Shaping a minibinder to the helical face of an ABM domain

The site on this ABM domain-containing protein from Chloroflexota poses a problem of mixed chemistry. Tryptophan, methionine and leucine side chains lie among charged and polar groups, beside a strand with accessible backbone. A binder has to cover the nonpolar surface while finding partners for any polar atoms it buries. All structures and binding effects described here are computed predictions, not measurements.

The target sequence is MSEPIIFITTSQIEAGALDKCKDAFFKSVEFLEANGPQLLAAVCVDENELRAHSIQVHQDSESILAHWQLSDPYMRDVMQYLTTTRVDFYGQPNESVMEGMRRLSSQGTVISVTPRLVGFIRLSDKQ

The starting 66-residue minibinder is NPYESAIPKFLVMNAWGNYKIAARKHGGEELKQNFRRELEELLPIYEKKGYEQAIRAVKMVLEKLQ

Backbone model:
Amino acid sequence: MSEPIIFITTSQIEAGALDKCKDAFFKSVEFLEANGPQLLAAVCVDENELRAHSIQVHQDSESILAHWQLSDPYMRDVMQYLTTTRVDFYGQPNESVMEGMRRLSSQGTVISVTPRLVGFIRLSDKQ
Amino acid sequence: NPYESAIPKFLVMNAWGNYKIAARKHGGEELKQNFRRELEELLPIYEKKGYEQAIRAVKMVLEKLQ
Repeated sequence: MSEPIIFITTSQIEAGALDKCKDAFFKSVEFLEANGPQLLAAVCVDENELRAHSIQVHQDSESILAHWQLSDPYMRDVMQYLTTTRVDFYGQPNESVMEGMRRLSSQGTVISVTPRLVGFIRLSDKQ
Repeated sequence: NPYESAIPKFLVMNAWGNYKIAARKHGGEELKQNFRRELEELLPIYEKKGYEQAIRAVKMVLEKLQ
């Protein structure tokens, strides 16, 4: 297995849209579990600050690109209710991933990359 | 180029989010019409390039700006 890449997308949820945003996230994550290439997807929400963190682990950069090409019908609904303020990568995304991220950076989204020093993934067998 | 279609969609949707934040602070018809014009200028570019997900996102946002 190549070295996994973790990315965390931080977003501000629109005031008054918390419940709709949560509903859209539930549907999107369910779709991604059934259809997406990532090893892990989790959404964490601070309801007081209206801040969401979408955490994904991918086996490589091609998995990230495949995720971006996936026609997730619920992601557009999610994006109606939030604005992404930063994307943090842990690992080493390839140039194709970084080219896409630089376009977001031109809009003011903060993009960071921190190369992996050490780590592991422990996966359980499915039942 | 597999990432091109998803990235323009993301850019459109994030621009819509930024517009809504700005409109809440400084709302007005001028801000709305300037944003509408930017999207209308992008649409033929995306249509020429075949960025189908981005095209749908632009059309959805333009509908919401009516």

The binder's first helix lies across the site. Its Ile7, Phe10 and Leu11 meet a largely nonpolar surface that includes target Trp68, Met79 and Leu104, while its Asn14 and Lys20 reach toward the strand. The third helix borders target Arg76. Each design is made from, and compared with, the best so far, called the incumbent.

After L11V/A15W, predicted binding deteriorates. In the first helix, binder Leu11 originally rests against target Arg103, Leu104 and Gln107, while Ala15 only grazes Gln107. The variant cannot be placed reliably. Valine may be too short, or tryptophan too bulky, but the pair does not separate these explanations.

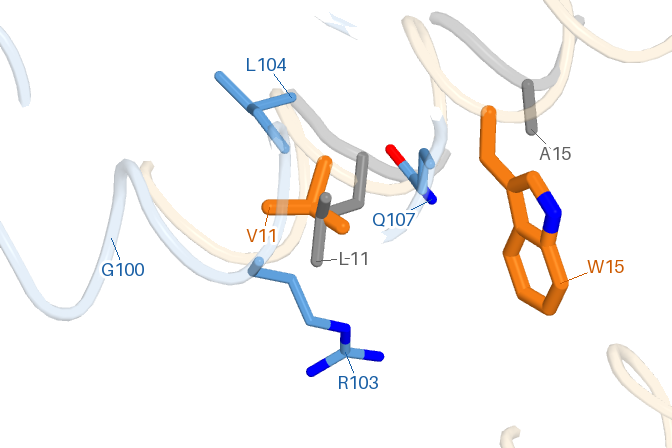
L11V/A15W near target Arg103, Leu104 and Gln107, with old side chains gray, new ones orange and target residues blue. The close-ups each come from a single predicted structure, whose polar contacts are dashed; a bond that most other predictions lack is treated as absent in the text.

When N14S is applied, contact with the target is expected to weaken. Binder Asn14, in the first helix, hydrogen-bonds to the backbone of target Thr84 and to Thr109. Serine yields no dependable model of the complex, probably because its shorter side chain cannot bridge these partners.

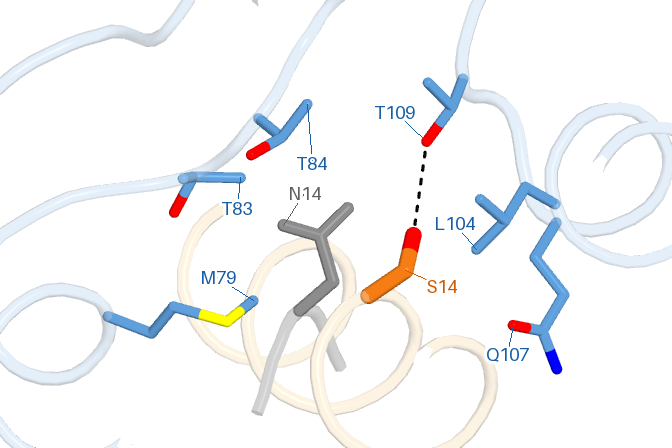
N14S beside target Thr84 and Thr109.

F10N/Q53F amounts to a predicted setback. Binder Phe10 covers target Met79, Thr84 and Leu104, whereas Gln53, in the third helix, only brushes Trp68 and Gln69. The new binding mode is uncertain. Replacing an aromatic ring with a small amide plausibly leaves nonpolar surface uncovered, although Q53F may contribute.

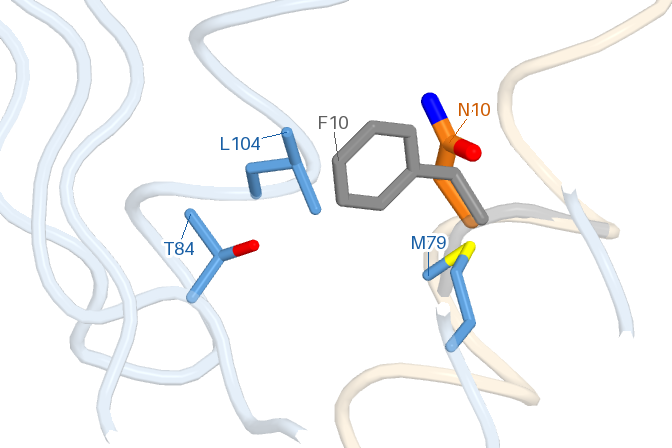
F10N, overlaid on the earlier design's pose, near target Met79, Thr84 and Leu104.

Introducing K20R/M60F brings a large improvement in predicted binding. In the first helix, Lys20 forms a salt bridge with target Glu14 and a hydrogen bond to the Gln80 backbone. Arginine keeps both and also reaches the backbone of Met79 and Leu82, as suits a guanidinium group that can donate in several directions. In the third helix, Phe60 lies against target Arg76 as methionine did, now offering a flat ring. Elsewhere, binder Arg24 pairs with target Glu14, Phe10 meets Met75 and Trp16 meets Gln80, while Ile7 loses Arg103 and Met13 loses Gln80. Neither substitution can be credited alone, and both enter the new incumbent.

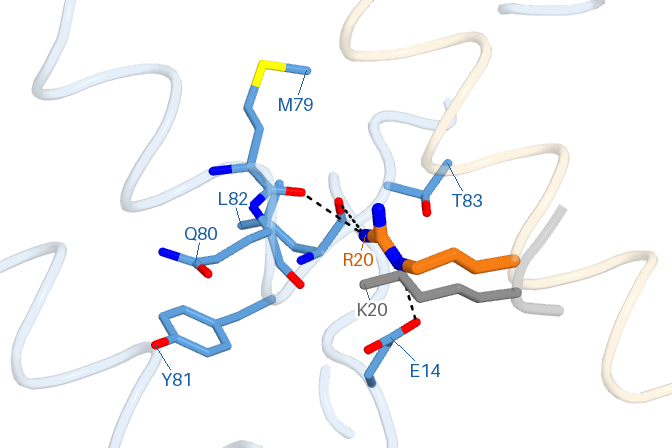
K20R among target Glu14, Met79, Gln80 and Leu82.

Engineered into the incumbent, M13W/N14S/A15K greatly loosens predicted binding. Before these first-helix changes, Met13 contacts target Arg76 and Met79, Asn14 holds its hydrogen bonds, and Ala15 is peripheral. No trustworthy placement remains. Serine was already unfavorable alone, so the outcome says little about the other substitutions.

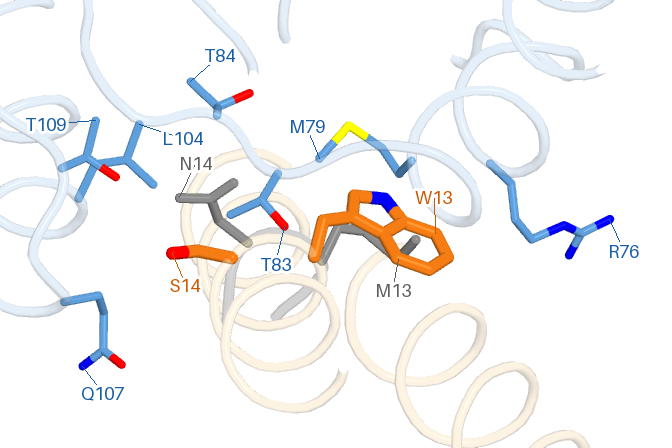
N14S and M13W near target Arg76, Met79, Thr84 and Thr109.

The prediction for P8W/N14W is that binding deteriorates sharply. Pro8, in the binder's first helix, has only marginal contact with target Arg103, whereas Asn14 is fitted against Met79 and Thr84. The complex is no longer well defined, perhaps because an indole at position 14 cannot reproduce the amide's hydrogen bonds in that space.

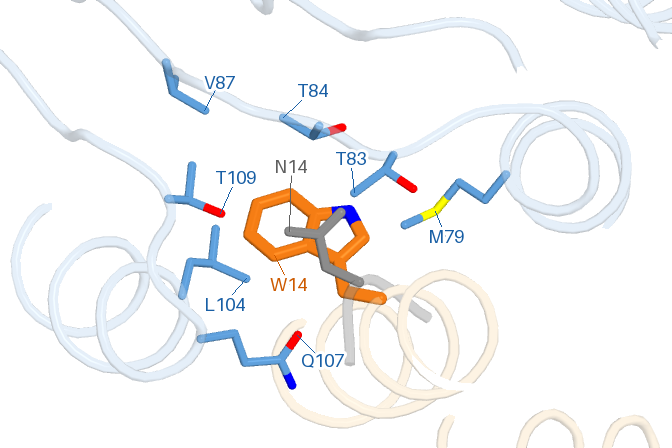
N14W near target Met79, Thr84, Val87 and Thr109.

Modelled binding after N1T/N14L falls steeply, leaving no reliable arrangement. The binder's terminal Asn1 has no persistent target contact, so suspicion rests on position 14. Leucine is close to asparagine in size but has no polar side-chain atoms to offer target Thr84 and Thr109, which suggests that filling the space is insufficient.

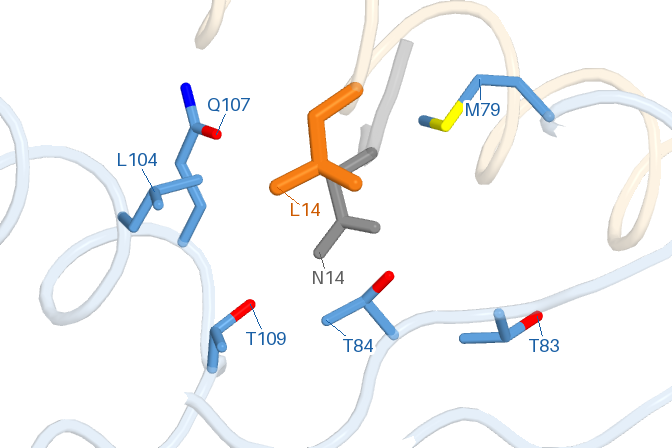
N14L beside target Thr84, Leu104 and Thr109.

With P2I/I7M/Q53Y, the interaction is predicted to weaken. Ile2, in the binder's opening loop, meets target Gln69 more fully than proline, and Met7 retains isoleucine's contacts with Trp68 and Gly100. In the incumbent, however, Gln53 hydrogen-bonds to the target's Gln69 backbone and touches Asp72, whereas tyrosine only skims Gln69. Binder Arg56 also loses its salt bridge to Asp72, though it moves clear of the like-charged Arg76. The lost polar contacts may outweigh the added packing.

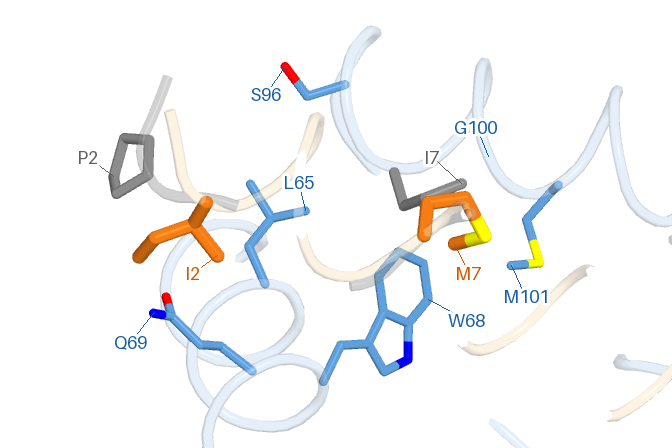
I7M and P2I near target Trp68, Gln69 and Gly100.

N14Q/R56A registers as a computed setback. Glutamine preserves the hydrogen bonds to target Thr84 and Thr109 but gives up contact with Met79. In the third helix, Ala56 removes the salt bridge to target Asp72 along with the nearby positive charge facing Arg76. Binder Ile7 regains Arg103, but Arg20 loses its bond to the Met79 backbone and Gln53 leaves Asp72. The missing salt bridge is a plausible cause, though it is not isolated.

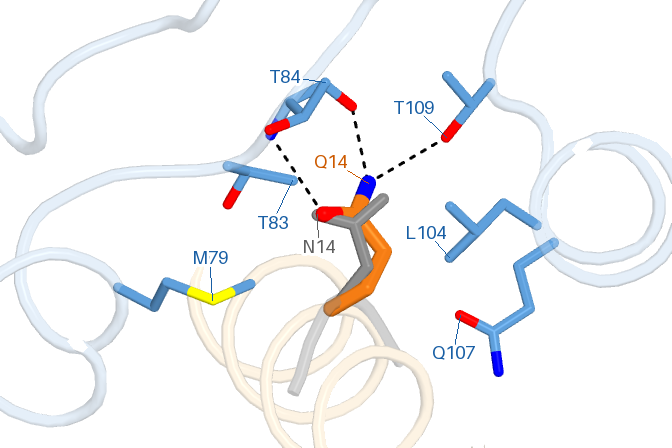
N14Q near target Met79, Thr84 and Thr109.

Introducing F10L produces a large decline in predicted binding. The incumbent's Phe10 lies against target Trp68 and Met75, and with leucine the binder finds no convincing position. Since this is the only substitution, hydrophobicity alone appears inadequate here, and the ring's breadth or aromatic character probably matters.

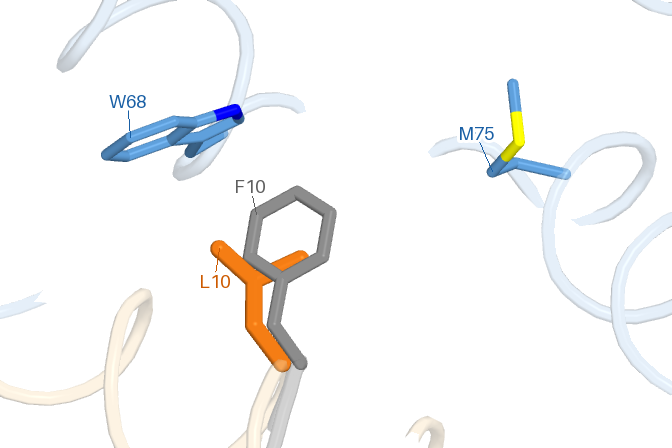
F10L beside target Trp68 and Met75.

Placed in the incumbent, N14Y is expected to loosen binding greatly. The bound arrangement becomes uncertain. Tyrosine can hydrogen-bond, but its hydroxyl sits beyond a rigid ring and is unlikely to reach target Thr84 and Thr109 as the compact amide does.

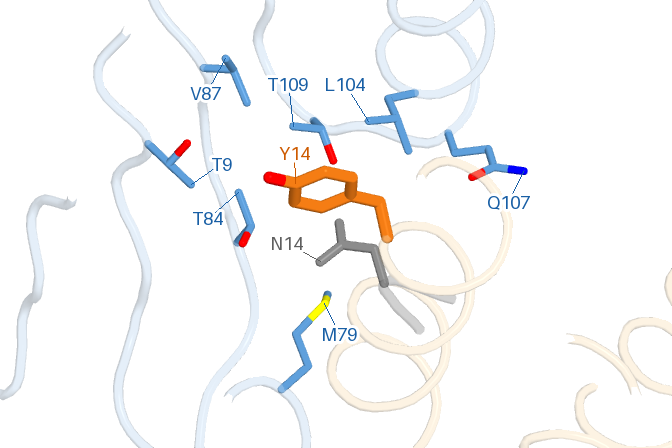
N14Y among target Thr9, Thr84, Val87 and Thr109.

For L11A/K64L, the modelled result is much poorer binding, with no settled placement. Alanine removes most of the side chain that meets target Arg103 and Leu104, while Lys64, in the third helix, was only just in reach of Gln80. Lost packing at position 11 is the likelier explanation.

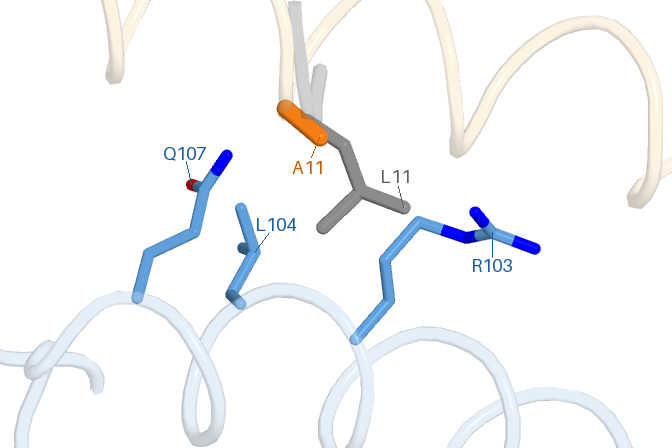
L11A near target Arg103, Leu104 and Gln107.

Predicted binding after I7R/L11I/R20E deteriorates severely. No credible complex emerges, and each first-helix substitution offers a possible reason. Arg7 puts charge where isoleucine met target Trp68 and Gly100, Ile11 changes the branching beside Leu104, and Glu20 presents an acid to target Glu14 and the backbone carbonyls that arginine engaged.

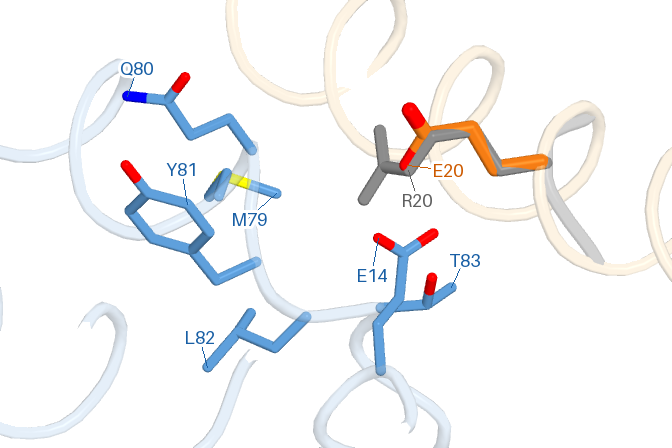
R20E, overlaid on the earlier design's pose, near target Glu14, Gln80 and Leu82.

When P8Q/W16F/K59E is applied, binding is predicted to strengthen. In the first helix, Gln8 stays as marginal to target Arg103 as proline was, and Phe16 gives up tryptophan's contact with Gln80. Position 59, in the third helix, has no lasting contact before or after. Binder Glu4 gains a salt bridge to Arg103, and Lys64 a hydrogen bond to Gln80. The substituted residues' own contacts do not explain the gain, although removing a proline may steady the helix. All three substitutions pass into the new incumbent.

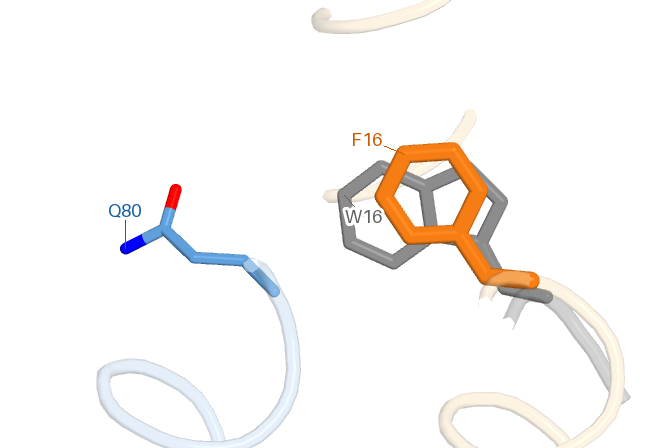
W16F near target Gln80.

Y3R/F10A/L11V constitutes a major predicted setback. The first helix gives up Tyr3 against target Leu65, the Phe10 ring against Trp68, Met75 and Met79, and part of the side chain against Leu104. The binder cannot be positioned with confidence, consistent with a broad loss of nonpolar contact whose parts cannot be weighed separately.

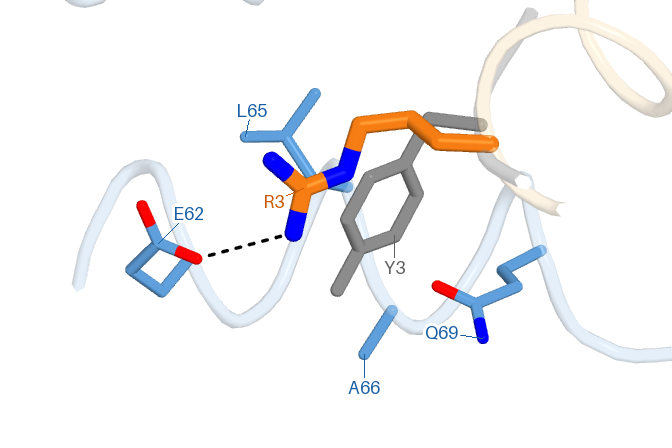
Y3R near target Glu62, Leu65 and Gln69.

Introducing K9M improves predicted binding. In the first helix, Lys9 touches target Asp72 without forming a salt bridge, whereas methionine lies against Arg76. An uncharged, flexible side chain can probably follow the arginine's aliphatic stem without bringing another positive charge near it. This design becomes the incumbent.

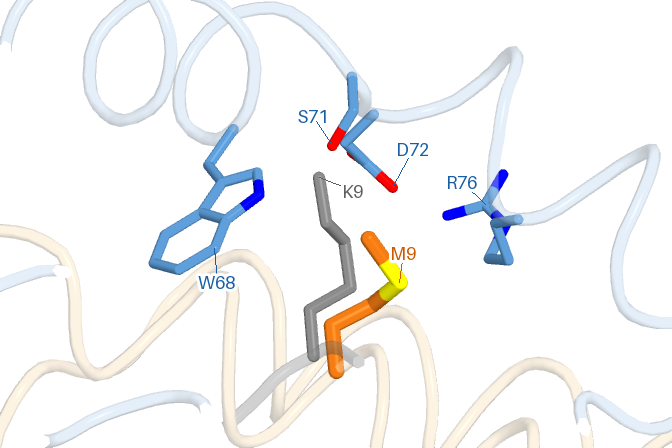
K9M near target Asp72 and Arg76.

Added to the incumbent, P2K/N14Q leaves predicted binding about the same. Lys2 makes fuller contact with target Gln69 than proline, and Gln14 again keeps the hydrogen bonds to Thr84 and Thr109. Binder Phe16 gains contact with Gln80, while Gly17 loses its backbone bond to Thr83. Glutamine seems tolerable, hinting that R56A contributed to the earlier decline, although the backgrounds differ. The incumbent is retained.

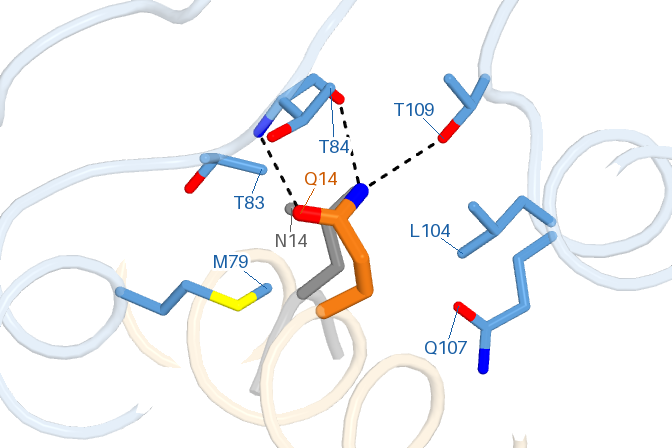
N14Q beside target Thr83, Thr84 and Thr109.

The best design overall carries P8Q/K9M/W16F/K20R/K59E/M60F. It is predicted to bind far better than the starting design, with a confidently modelled interface.

Its sequence is NPYESAIQMFLVMNAFGNYRIAARKHGGEELKQNFRRELEELLPIYEKKGYEQAIRAVEFVLEKLQ

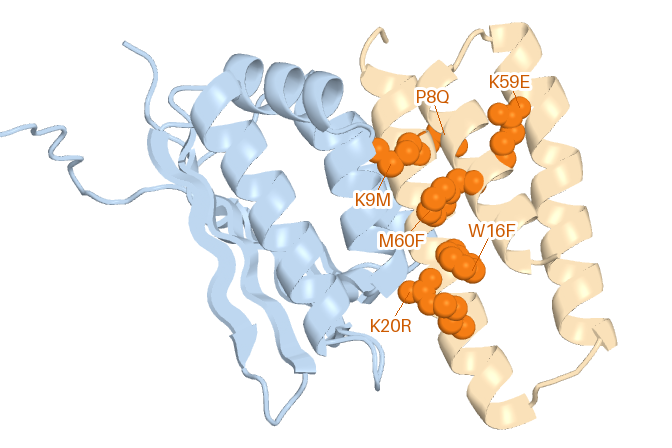
The final complex, with the target pale blue, the binder pale orange and side chains that differ from the start as orange spheres.

For this target, the predictions favor a first helix that combines nonpolar packing with precisely placed polar groups. Binder position 10 suits phenylalanine against target Trp68, and position 14 a side-chain amide, asparagine or possibly glutamine, directed at Thr84 and Thr109. Methionine at position 9 is preferred to lysine beside target Arg76. Evidence from combined substitutions also supports keeping Ile7 and Leu11 over the target's Trp68 to Leu104 surface, Arg20 toward its Glu14 and neighboring backbone, and, in the third helix, Gln53 and Arg56 near its Asp72 and Phe60 against its Arg76. The same predictions argue against smaller side chains at positions 10 and 11, against serine, leucine or aromatic rings at position 14, and, less certainly, against an acid at position 20.